Fitting an antibody Fv to peptidyl-prolyl cis-trans isomerase C

This site on peptidyl-prolyl cis-trans isomerase C mixes oily leucine, methionine and phenylalanine side chains with lysines, glutamines and exposed backbone. A binder has to cover the nonpolar surface while leaving the polar groups either a partner or access to water. Every structure and binding outcome here was a computational prediction, not an experimental measurement.

Target sequence: MAKTAAAMHILVKEEKLALDLLEQLKNGGDFEKLAKKHSTCPSGKKGGHLGEFKQGQMVPAFDKVVFSCPELEPTGPLHTQFGYHIIKVLYRK

Starting Fv: VH: QITLKESGPTLVKPTQTLTLTCTFSGFSLSDEGNFVSWIRQPPGKALEWLALIFWKDENANNPSLKSRLTVTKDTSKNQVVLTMTNMDPVDTATYYCARQEDLTHFDYWGQGTLVTVSS VL: DIQMTQSPSSLSTSVGDRVTITCRASQGIQLGQAWYQQKPGKAPKLLIYEDDELASGVASRFSGSGSGTDFTFTISSLQPEDVATYFCQQRLIFWSTFGQGTKLEIK

Binder residues carry H: or L: for the heavy or light chain, and target residues have no prefix. Numbering is sequential along each chain.

Trial 1 combined L:Leu31Gln and L:Trp95Arg. The leucine, in CDR-L1, had rested against Cys41 and Ser43, and the tryptophan, in CDR-L3, against Gln57. The variant ranked far lower than the start and could not be placed reliably on the target. Lost nonpolar contact was a plausible cause, though either swap could have been responsible.

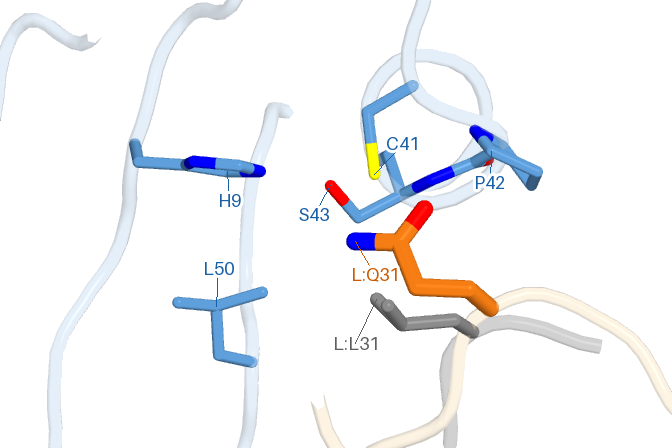
L:Leu31Gln overlaid on the earlier pose near Cys41 and Ser43, with the old side chain gray, the new one orange and target residues blue. Each close-up shows one of several predicted models, with close polar atoms joined by dashes; the text follows the consensus of the predictions, so the two can differ.

Trial 2 paired L:Leu31Gln with L:Ile93Gly, removing a CDR-L3 side chain that touched His9, Leu50, Met58 and Phe62. Predicted affinity decreased sharply, and the start remained the current lead. No dependable structure emerged, but glycine would probably have left that largely hydrophobic patch uncovered.

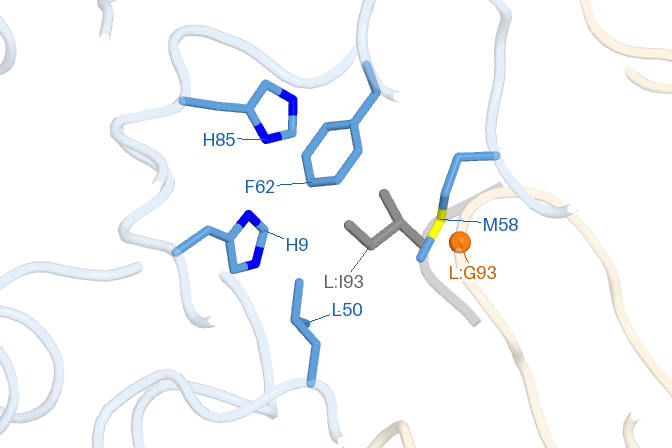
L:Ile93Gly overlaid on the earlier pose near Leu50, Met58 and Phe62.

Trial 3 tried H:Phe54Val and L:Leu31Ile. The CDR-H2 phenylalanine had contacted Val59 and Gln81, and the leucine Cys41 and Ser43. This pair ranked higher and became the current lead. The valine kept Gln81, while the isoleucine kept Cys41 and traded Ser43 for Leu50. Branched nonpolar side chains may have fitted better, but their contributions could not be separated.

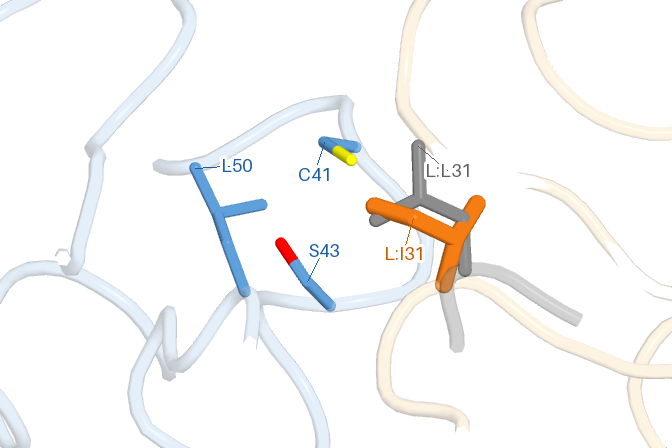
L:Leu31Ile beside Cys41, Ser43 and Leu50.

Trial 4 introduced H:Val54Thr, at the contact with Gln81, and L:Leu92Phe, where the CDR-L3 leucine lay against Gln57 and Met58. The calculation strongly disfavored the pair and gave no trustworthy pose. The ring may have crowded its neighbors, or the hydroxyl may have lacked a partner.

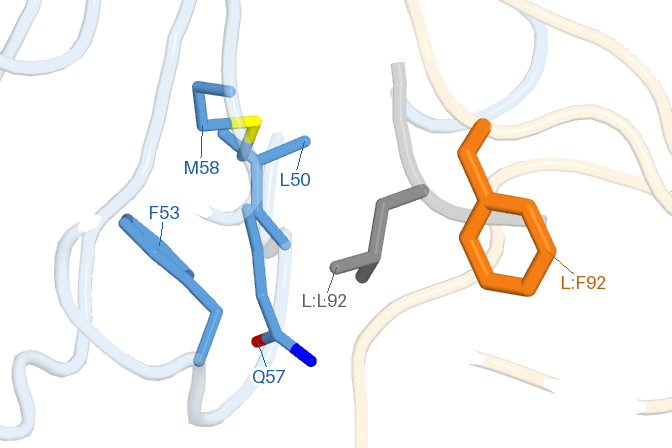
L:Leu92Phe beside Phe53, Gln57 and Met58.

In trial 5, L:Ile31Trp replaced the side chain touching Cys41 and Leu50, and L:Leu92Ile the one touching Gln57 and Met58. The result was far inferior by the score, with its placement uncertain. Tryptophan could have been too large, although the altered branching at L:92 might also have mattered.

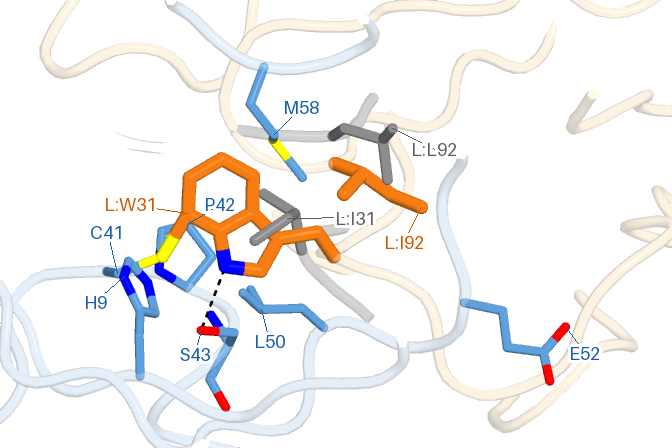
L:Ile31Trp and L:Leu92Ile with Cys41, Leu50 and Met58.

Trial 6 brought H:Val54Thr and L:Ile31Trp together, altering the contact with Gln81 and those with Cys41 and Leu50. It ranked far lower, again without a credible pose, so the trial 3 design stayed. Both swaps had now fared poorly twice, but neither had been tested alone.

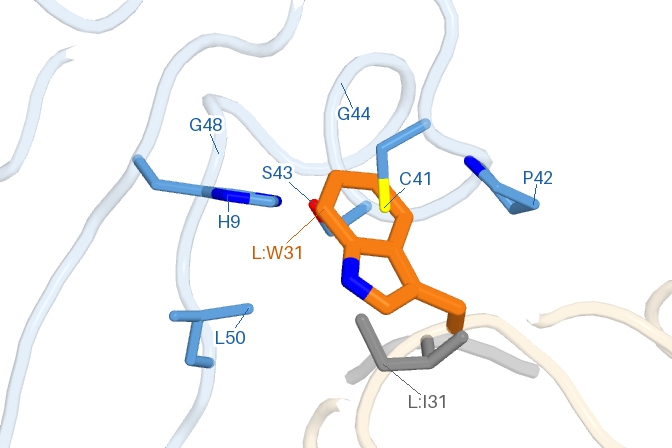
L:Ile31Trp overlaid on the earlier pose near Cys41, Pro42 and Leu50.

Trial 7 combined H:Ile53Asn and L:Phe94Arg. The isoleucine's backbone had hydrogen-bonded to Gln81, and the phenylalanine had nestled among Met58, Val59, Phe62, Thr80 and Phe82. Predicted affinity decreased greatly, and new contacts could not be assigned. Burying a charge in such oily surroundings is costly, which made arginine the likelier cause.

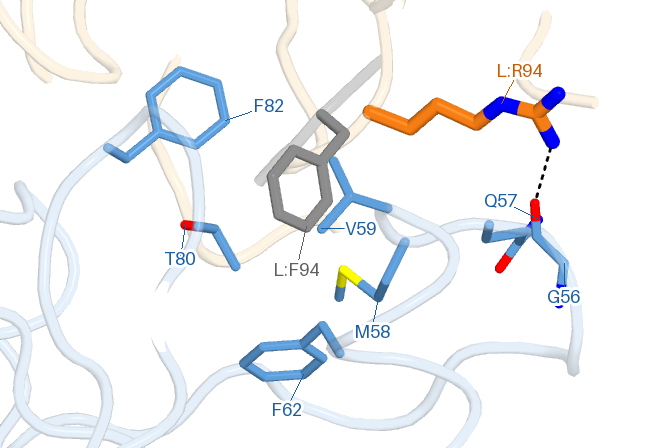
L:Phe94Arg among Met58, Val59, Phe62 and Phe82.

Trial 8 replaced two aromatics through H:Phe35Ala and H:Trp55Asn. The CDR-H1 phenylalanine had touched Gln81 and Phe82; the CDR-H2 tryptophan had covered His79, Thr80 and Gln81. The calculation favored this variant, and both swaps were carried forward. Alanine still met Phe82, asparagine only grazed Gln81, and the backbones of H:Leu29, H:Gly33 and H:Asn34 gained hydrogen bonds to Gln81. Removing bulk apparently let CDR-H1 settle around that glutamine.

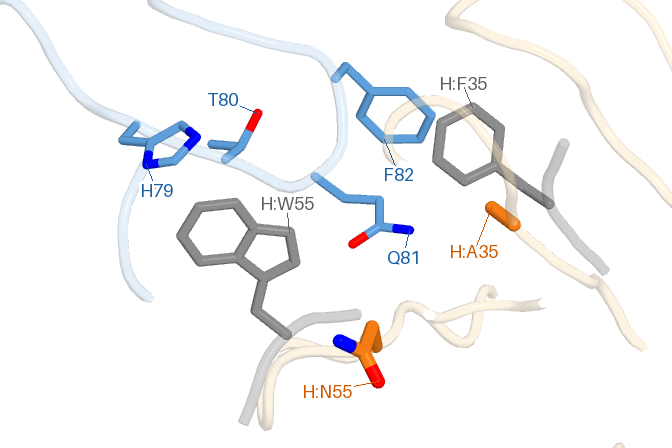
H:Phe35Ala and H:Trp55Asn beside His79, Thr80, Gln81 and Phe82.

Trial 9 made H:Ala35Tyr, next to Phe82, and L:Ile93Gly, where isoleucine still met His9, Leu50, Met58 and Phe62. The variant ranked far below the current lead and had no reliable pose. Glycine probably left a hollow, as suspected in trial 2, and tyrosine may have added crowding.

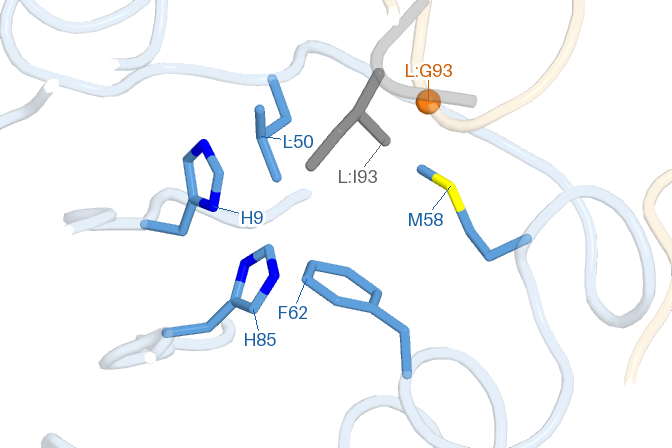
L:Ile93Gly overlaid on the earlier pose near His9, Leu50 and Met58.

Trial 10 shortened the same isoleucine with L:Ile93Val and added H:Leu29His, where the backbone bonded to Gln81. The ranking hardly moved, and the current lead stayed. Valine retained Leu50 and Met58, while histidine kept the backbone bond and also leaned on Gln81. A smaller hydrophobe at L:93 seemed sufficient, unless gains elsewhere masked a loss.

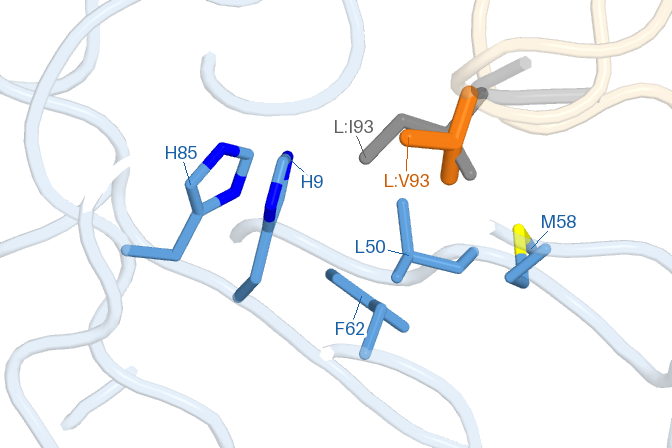
L:Ile93Val near His9, Leu50, Met58 and Phe62.

Trial 11 joined H:Glu32Pro to L:Trp95Arg. The CDR-H1 glutamate had hydrogen-bonded to His79, and the tryptophan had rested on Gln57. Predicted affinity increased, making this the current lead. Proline lay against Lys13, while arginine kept Gln57 and added a hydrogen bond to the Gly56 backbone. That bond or a stiffer CDR-H1 could have helped. Arginine's acceptance here also pointed toward L:Leu31Gln as the trouble in trial 1, although the surrounding design had changed.

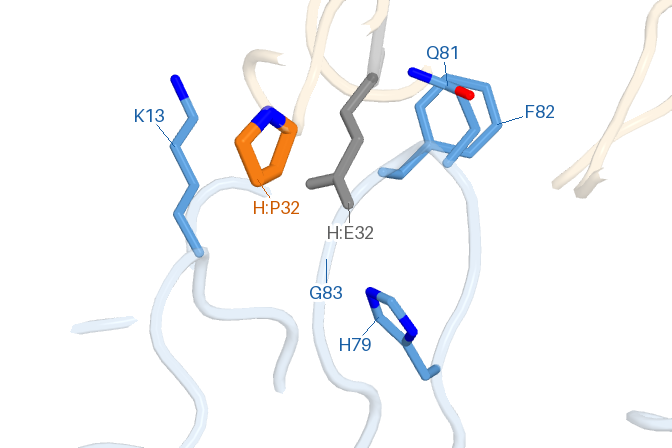
H:Glu32Pro near Lys13, His79 and Gln81.

Trial 12 tested H:Asn55Thr, where asparagine now brushed His79, and L:Leu92His, where leucine touched Phe53, Gln57 and Met58. The calculation showed no clear preference, and neither swap was kept. Threonine reached Thr80; histidine retained Phe53 and bonded to the Glu52 backbone. These gains may have offset reduced packing and a lost salt bridge between L:Asp51 and Lys46.

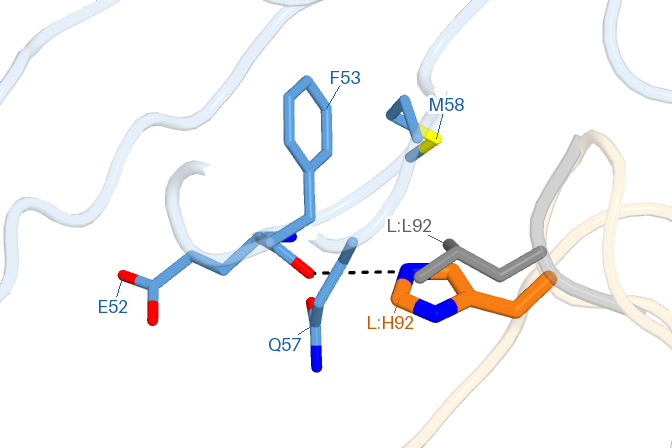
L:Leu92His with Glu52, Phe53, Gln57 and Met58.

Trial 13 combined H:Val54Thr and L:Gln30Ala. The valine had touched Val59 and Thr80 and shared a backbone hydrogen bond with Gln81; the glutamine had touched Leu50. The variant was inferior by the score. Threonine shifted onto Gln81 and Phe82 without that bond, alanine's backbone bonded to Lys46, and H:Pro32 lost Lys13. Every variant with threonine at H:54 had ranked lower, suggesting, without isolating the effect, that a hydroxyl suited this spot poorly.

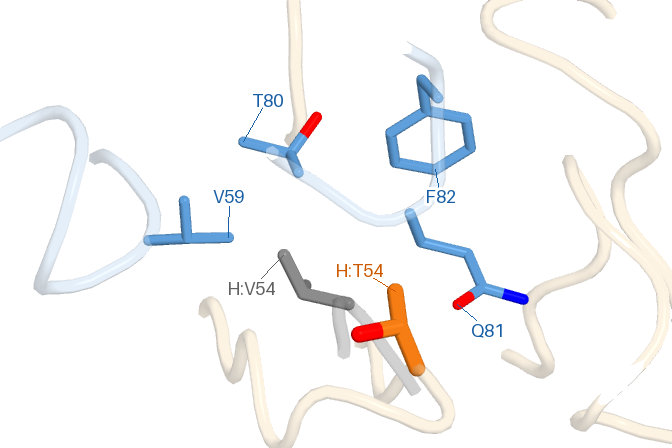
H:Val54Thr near Val59, Thr80, Gln81 and Phe82.

Trial 14 made H:Asn34Thr, where the backbone bonded to Gln81, and L:Ile31Gly, where isoleucine now met Cys41 and Pro42. It ranked far lower. Threonine held no consistent contact, glycine merely skimmed Ser43, and H:Leu29 and H:Gly33 lost their bonds to Gln81. The pair seemed to loosen both chains' predicted hold at once.

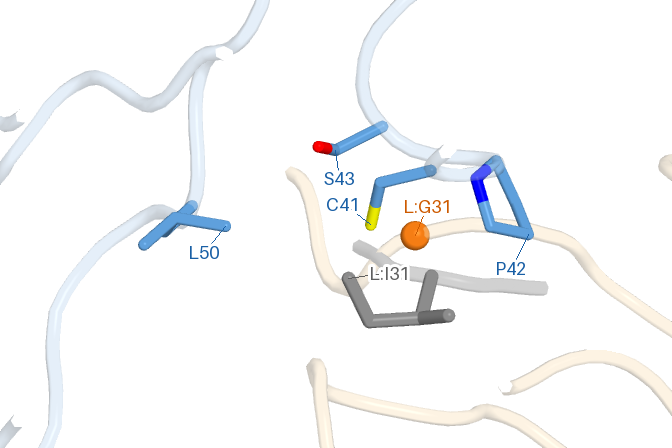
L:Ile31Gly beside Cys41, Pro42 and Ser43.

Trial 15 changed two neighbors of Lys13 through H:Pro32Leu and H:Asp102Glu. The proline had lain against it, and the CDR-H3 aspartate had formed a salt bridge with it. Predicted affinity was about unchanged, so the current lead stayed. Glutamate preserved the bridge, and leucine found Gln81, Gly83 and Tyr84, probably a roughly even exchange.

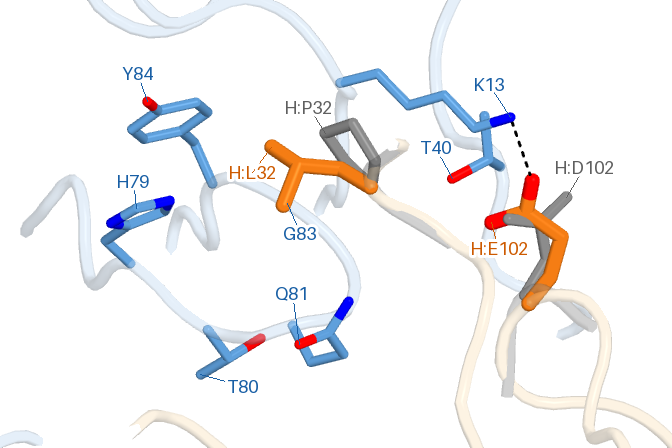
H:Pro32Leu and H:Asp102Glu with Lys13, Gln81, Gly83 and Tyr84.

The best design was that of trial 11, carrying H:Glu32Pro, H:Phe35Ala, H:Phe54Val, H:Trp55Asn, L:Leu31Ile and L:Trp95Arg. It ranked far higher than the start, with moderate confidence in its predicted interface.

Final Fv: VH: QITLKESGPTLVKPTQTLTLTCTFSGFSLSDPGNAVSWIRQPPGKALEWLALIVNKDENANNPSLKSRLTVTKDTSKNQVVLTMTNMDPVDTATYYCARQEDLTHFDYWGQGTLVTVSS VL: DIQMTQSPSSLSTSVGDRVTITCRASQGIQIGQAWYQQKPGKAPKLLIYEDDELASGVASRFSGSGSGTDFTFTISSLQPEDVATYFCQQRLIFRSTFGQGTKLEIK

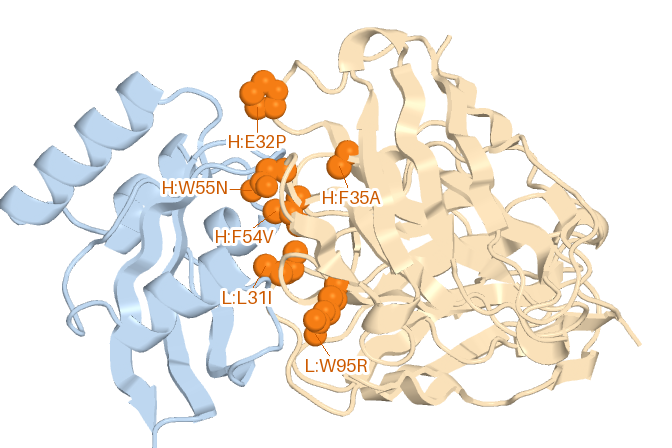
The whole final complex, with the target pale blue, the binder pale orange and side chains that differ from the start as orange spheres.

The predictions favored a nonpolar light-chain core: a medium aliphatic side chain at L:31 against Cys41 and Pro42, isoleucine or valine at L:93 against Leu50 and Met58, and phenylalanine at L:94 among Met58, Val59, Phe62 and Phe82. On the heavy chain, they favored valine at H:54 and smaller residues at H:35 and H:55 together, with the CDR-H1 backbone bonding to Gln81. Around this core, the preferred model paired acids at H:102, L:50, L:53 and L:51 with Lys13, Lys45 and Lys46, and arginine at L:95 with the Gly56 backbone.

Designs were disfavored when they carried glutamine, tryptophan or glycine at L:31, glycine at L:93, arginine at L:94 or threonine at H:54. Because swaps always came in pairs, each of those warnings remains an inference. Overall, the calculation preferred hydrophobes of fitting size on the oily patches, room for backbone around Gln81, and charges where the target offered polar partners.